# Designing a minibinder against UBC9

The target is the SUMO-conjugating enzyme UBC9 from a flowering plant.

Target sequence: MSGGIARGRLAEERKAWRKNHPHGFVAKPETGPDGSVNLMVWHCTIPGKAGVSPLLQTSSQKAVLEFCTDWEGGNFPLAVYFSEDYPSKPPKCKFPQGFFHPNVYPSGTVCLSILNEDSGWRPAITVKQILVGIQDLLDQPNPADPAQTDGYQLFIQENAEYRRRVRQQAKQYPPIV

Starting minibinder sequence: QKKFSREEVEKVFELIYEIVGKESLAKGLYYVIKFLKENGFEDLDEIDEYIMMYHRIMRRKRQ

All structures and binding effects here are computed rather than measured, so they may be mistaken.

## 1. D48A and R62N

Problem: Is predicted binding gained or reduced with the binder mutations D48A and R62N?

Solution: Greatly reduced, so the starting design remains the incumbent, the design to beat. Asp48, on the binder's third helix, rests against target Tyr105 and hydrogen-bonds to target Ser107 and Thr109, including the serine's backbone. Alanine's side chain cannot make these bonds, and the mutant has no reliable modelled pose. Binder Arg62 only grazes target Ala144, which makes D48A the likelier cause, though the pair is tested together.

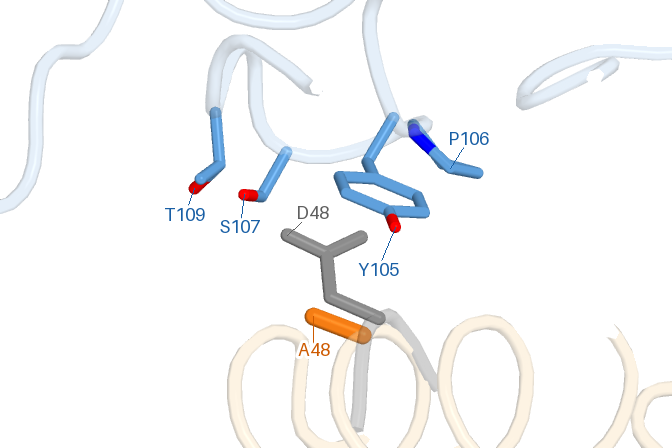
D48A overlaid on the incumbent's pose, with the old side chain gray, the new one orange, and target Tyr105, Pro106, Ser107 and Thr109 blue. Here and below, any dashes link polar atoms that lie close in one sampled model; the text goes by what most predictions agree on, which may be fewer bonds.

## 2. L25M and D48Y

Problem: Would L25M with D48Y hurt the binder's modelled grip on the target?

Solution: Yes, it is predicted to weaken binding severely. In the incumbent, Leu25 on the second helix nestles against target Ala144, Pro146 and Tyr152. Methionine keeps that position hydrophobic, whereas tyrosine at 48 replaces a small charged group with a bulky ring. The mutant cannot be placed with confidence, plausibly because of that harsher exchange, although either mutation could contribute.

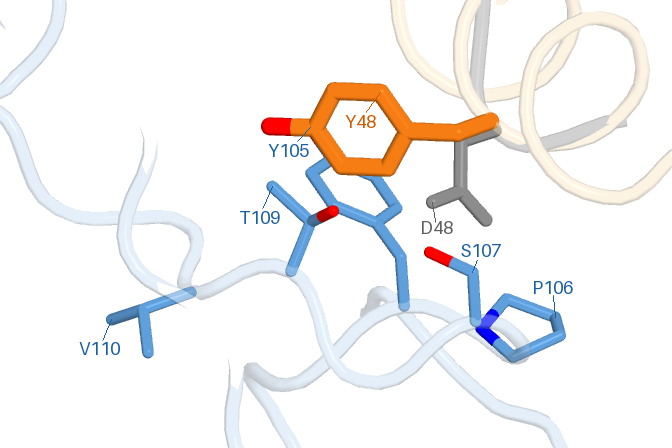
D48Y overlaid on the incumbent's pose, near target Tyr105, Ser107, Thr109 and Val110.

## 3. Q1P and D45E

Problem: Does Q1P with D45E represent an improvement in predicted binding?

Solution: Yes, an improvement, and both mutations pass into the new incumbent. Asp45, on the binder's third helix, forms a salt bridge with target Lys94 and a hydrogen bond with Ser107. Glu45 gives up that hydrogen bond but pairs with target Lys92 as well as Lys94. Glutamate's extra reach probably explains the gain. Binder position 1 makes no lasting target contact as either residue, but its effect is not tested separately.

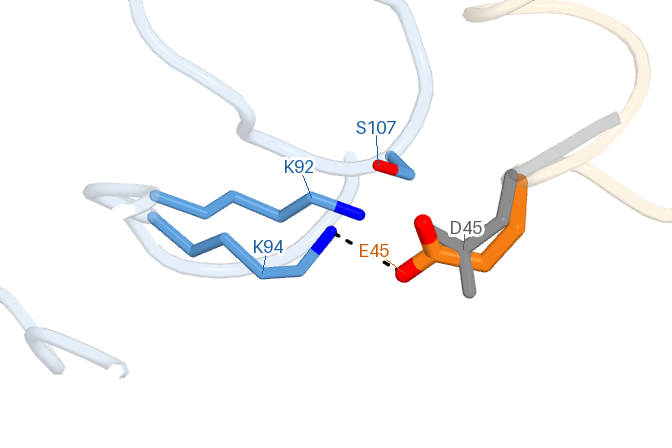
D45E with target Lys92, Lys94 and Ser107.

## 4. H55Q

Problem: Which tag fits the predicted binding of H55Q: better, worse or tie?

Solution: Better, and H55Q joins the incumbent. His55, on the binder's third helix, hydrogen-bonds to target Tyr105 and the backbone of Pro146, while leaning on Tyr105 and Asp145. Gln55 keeps those bonds and the tyrosine packing, and trades the packing on Asp145 for a hydrogen bond to its backbone. A flexible amide seems to meet these backbone groups more easily than a rigid ring does.

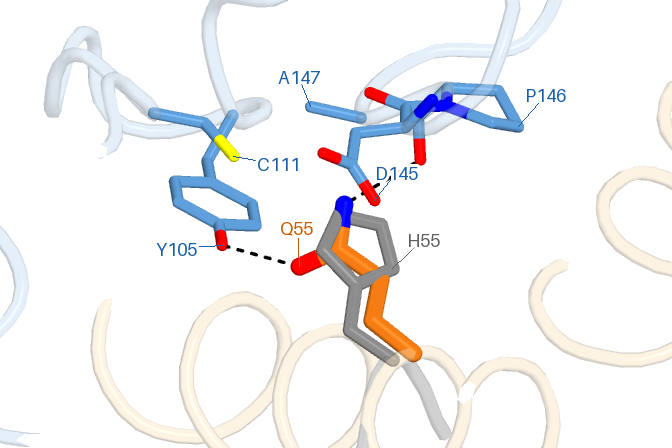
H55Q with target Tyr105, Cys111, Asp145, Pro146 and Ala147.

## 5. I33H

Problem: Is binding expected to be gained or reduced with I33H?

Solution: Reduced, and the incumbent stands. Ile33, on the binder's second helix, lies against target Thr149. So does histidine, and the contacts alone therefore do not explain the loss. One possibility is that a branched hydrocarbon suits the threonine's methyl group better than a polar ring does.

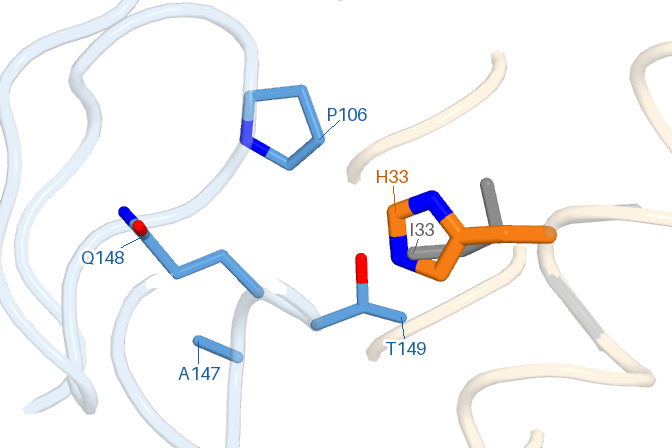
I33H with target Pro106, Ala147, Gln148 and Thr149.

## 6. D48R and M58V

Problem: Would D48R with M58V loosen the binder's predicted hold?

Solution: Yes, drastically, and neither mutation is kept. Arginine puts a long, positive side chain where binder Asp48 accepts hydrogen bonds from the target loop bearing Ser107 and Thr109. Farther along the third helix, binder Met58 touches target Pro146, which the shorter valine might not reach. No trustworthy pose emerges, and the damage cannot be divided between the mutations.

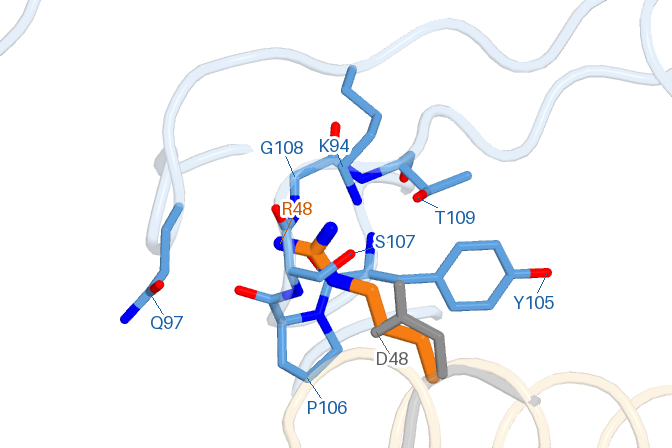
D48R overlaid on the incumbent's pose, near target Lys94, Tyr105, Ser107 and Thr109.

## 7. L44I and D48F

Problem: Is L44I with D48F an improvement in computed binding?

Solution: No, a large regression, and the incumbent is retained. Leu44, on the binder's third helix, sits against target Gln97, Pro106 and Ser107. Isoleucine changes its shape but preserves its size and oily character. Phenylalanine at 48 has none of aspartate's hydrogen-bonding oxygens, making it the stronger suspect, although the mutant's placement is too uncertain to show what either residue does.

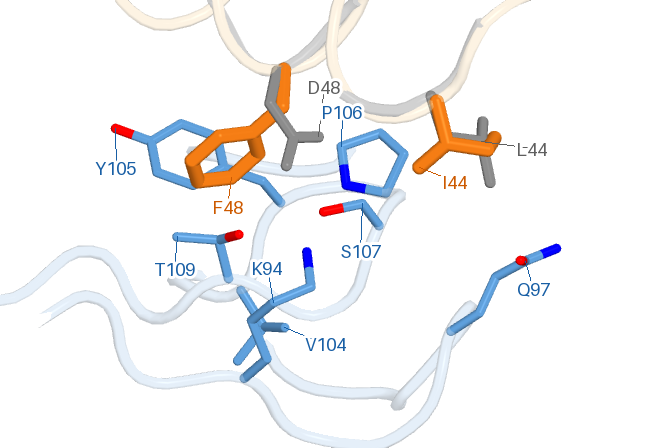
D48F and L44I overlaid on the incumbent's pose, near target Gln97, Tyr105, Pro106, Ser107 and Thr109.

## 8. M52Q

Problem: For predicted binding, is M52Q better, worse or a tie?

Solution: Worse by a wide margin, so methionine stays. Met52, on the binder's third helix, presses against target Tyr105. Glutamine still reaches that residue, so no lost partner accounts for the result. The difference may be chemical: methionine's nonpolar, sulfur-containing chain suits an aromatic ring, while an amide of similar length is costly to withdraw from water.

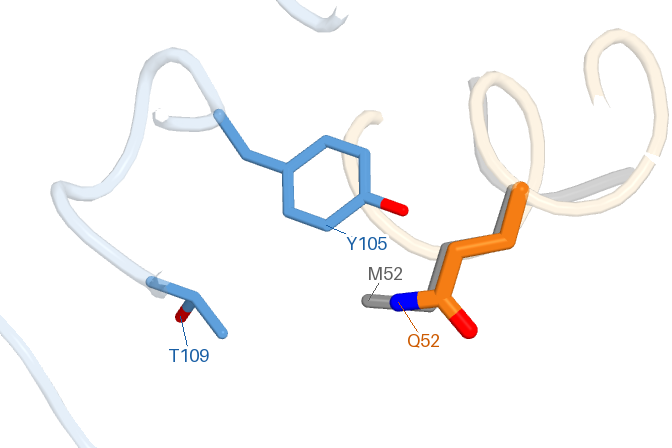
M52Q with target Tyr105 and Thr109.

## 9. D48K

Problem: Is modelled binding gained or reduced with D48K?

Solution: Sharply reduced, and the mutant is set aside. Here binder Asp48 changes alone, and that is enough to leave the complex without a dependable pose. Lysine's charged amine donates hydrogen bonds but cannot accept them, so it presumably cannot take over the carboxylate's role at target Ser107 and Thr109.

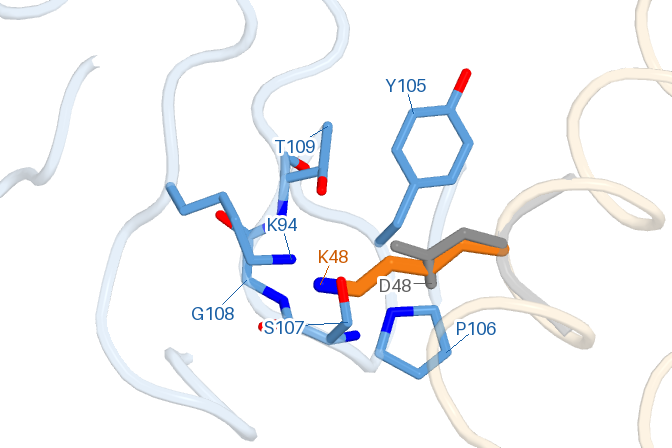
D48K overlaid on the incumbent's pose, near target Lys94, Tyr105, Ser107 and Thr109.

## 10. M52P

Problem: Would M52P be expected to hurt the binder's grip?

Solution: Yes, predicted binding weakens greatly, and the incumbent is unchanged. No convincing bound arrangement is found. Proline removes the long side chain that meets target Tyr105, and it lacks the backbone hydrogen that a regular helix needs. It may therefore also distort the helix carrying binder Asp48 and Gln55.

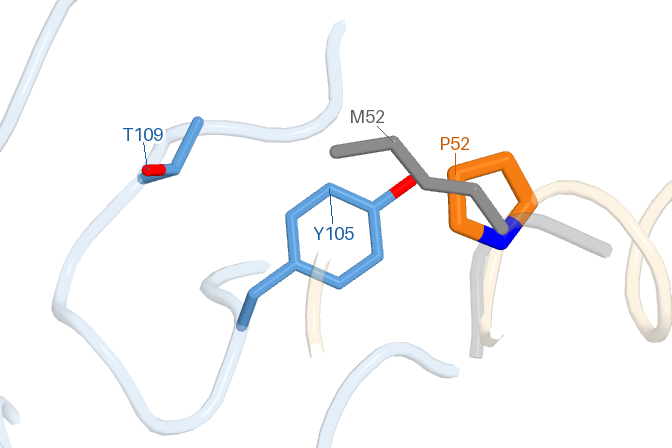
M52P with target Tyr105 and Thr109.

## 11. D48H

Problem: Does D48H improve predicted binding to the target?

Solution: No, it is a major regression with no reliable pose, and binder Asp48 stays. Histidine can form hydrogen bonds, but it is larger than aspartate and has no negative charge. Polarity alone appears insufficient for target Ser107 and Thr109, which seem to favor a compact carboxylate.

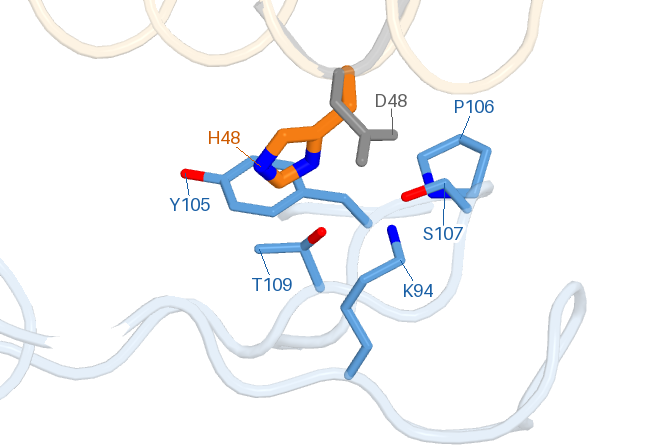
D48H overlaid on the incumbent's pose, near target Tyr105, Pro106, Ser107 and Thr109.

## 12. M52K

Problem: How should the computed binding of M52K be tagged: better, worse or tie?

Solution: Far worse, and the mutation is dropped. Lysine is long and flexible like binder Met52, but it brings a charge to a nonpolar contact with target Tyr105. Although lysine can interact well with aromatic rings, this mutant has no well-defined place on the target. As with glutamine, the cost of shielding a polar tip from water is a plausible reason.

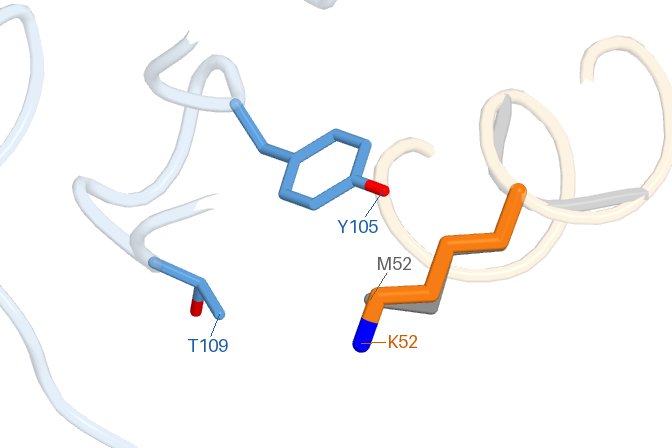
M52K overlaid on the incumbent's pose, near target Tyr105 and Thr109.

## 13. Y30F

Problem: Is predicted binding gained or reduced with Y30F?

Solution: Neither; it is essentially unchanged, and the incumbent keeps its tyrosine. Tyr30, on the binder's second helix, only brushes target Thr149 and Gln153. Phenylalanine retains the light touch on Thr149 alone, suggesting that the hydroxyl adds little at this edge of the interface.

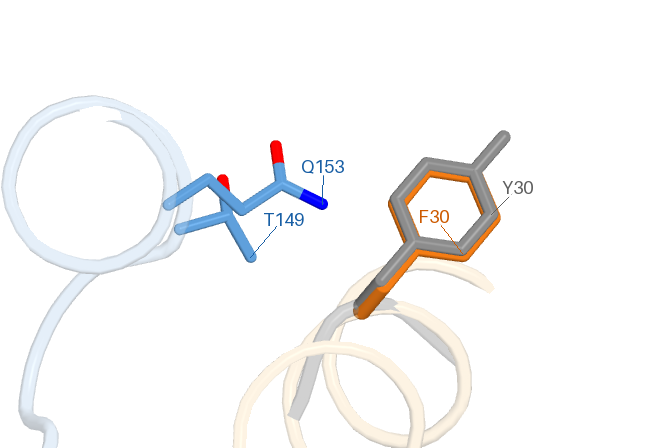
Y30F with target Thr149 and Gln153.

## 14. L25P and M52R

Problem: Would L25P with M52R harm the binder's modelled hold on the target?

Solution: Yes, severely; no credible pose remains, and both mutations are discarded. Proline could disturb the binder's second helix and lose the fit of Leu25 against target Ala144, Pro146 and Tyr152. Arginine puts a charge where binder Met52 meets target Tyr105, echoing M52K. Either might suffice, so this mutant does not establish the importance of Leu25.

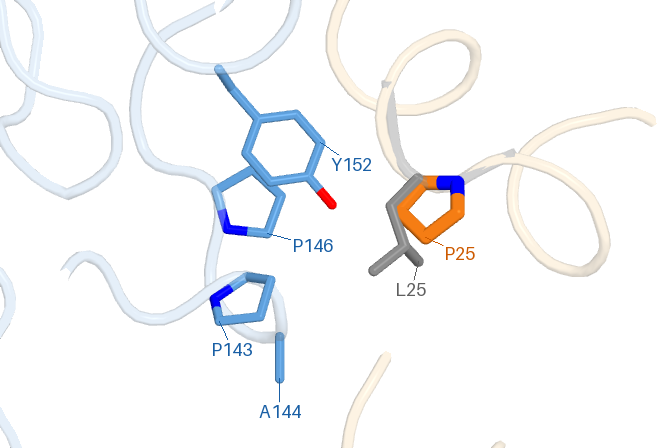
L25P overlaid on the incumbent's pose, near target Pro143, Ala144, Pro146 and Tyr152.

## 15. I51V

Problem: Does I51V represent an improvement in expected binding?

Solution: No, it is neither clearly better nor worse, and the incumbent stands. Ile51, on the binder's third helix, fits against target Tyr105 and Pro106. Valine keeps the tyrosine contact and meets target Ala147 in place of Pro106. This spot apparently tolerates a slightly smaller branched, hydrophobic side chain.

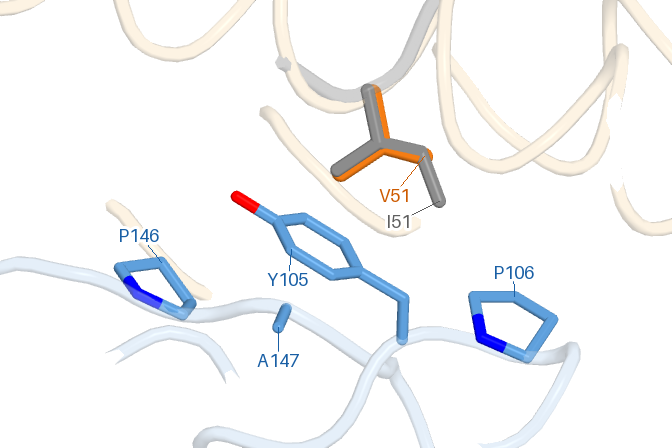
I51V with target Tyr105, Pro106, Pro146 and Ala147.

## 16. D48M and I51V

Problem: Is the binding prediction for D48M with I51V better, worse or a tie?

Solution: Much worse, with no dependable pose, and neither mutation is adopted. Since I51V alone makes little difference, the comparison points to D48M. Methionine might still lean on target Tyr105, but it cannot reproduce aspartate's hydrogen bonds to target Ser107 and Thr109.

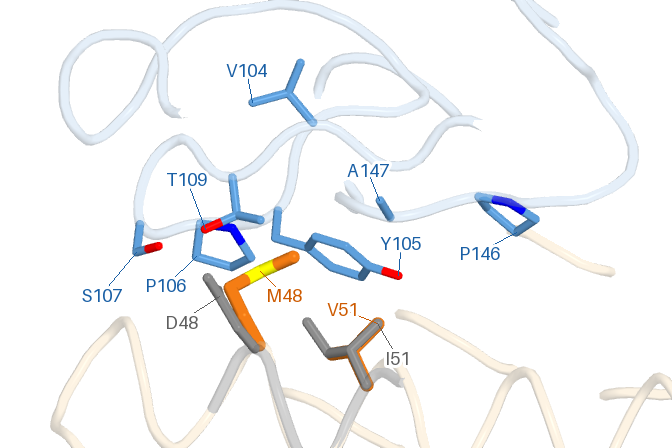
D48M and I51V overlaid on the incumbent's pose, near target Tyr105, Ser107, Thr109 and Ala147.

## The resulting design and the target's preferences

The best design carries Q1P, D45E and H55Q. It is predicted to bind far better than the starting design, and its interface is modelled with confidence.

Final sequence: PKKFSREEVEKVFELIYEIVGKESLAKGLYYVIKFLKENGFEDLEEIDEYIMMYQRIMRRKRQ

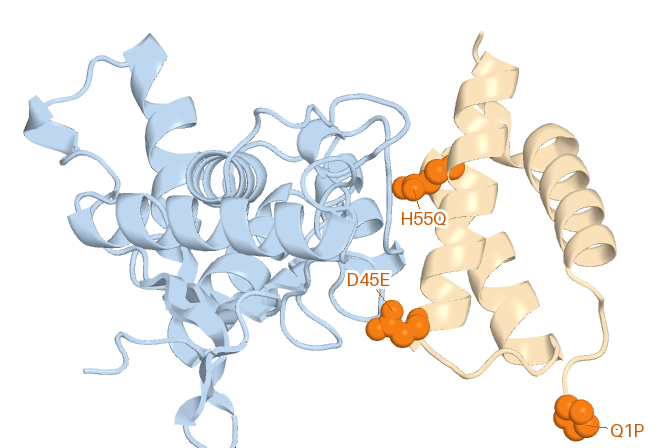
The final complex, with the target pale blue, the binder pale orange, and the side chains changed by Q1P, D45E and H55Q as orange spheres.

The predictions favor a third helix anchored to the target's Tyr105 loop by binder Asp48 and Met52. Position 48 calls for a small, acidic hydrogen-bond acceptor facing target Ser107 and Thr109, although the close relatives glutamate and asparagine remain untested. Position 52 calls for a nonpolar partner for the tyrosine ring. On the same helix, glutamine is favored over histidine at 55, where it reaches the backbone of target Asp145 and Pro146, and glutamate is probably preferable at 45, where it spans target Lys92 and Lys94.

Around these, the model places hydrophobic binder residues Leu25, Ala26, Leu29, Ile33 and Met58 along the target stretch from Ala144 to Tyr152, and binder Leu44 and Ile51 beside target Pro106. Binder Arg59 pairs with target Asp145, and binder Arg62 hydrogen-bonds to the backbone of target Ala144. Most of these positions are not tested alone, but phenylalanine at 30 and valine at 51 are tolerated.

The predictions argue against alanine or an aromatic, basic or long nonpolar residue at 48, against an amide, a positive charge or proline at 52, and against exchanging the hydrophobic isoleucine for histidine at 33.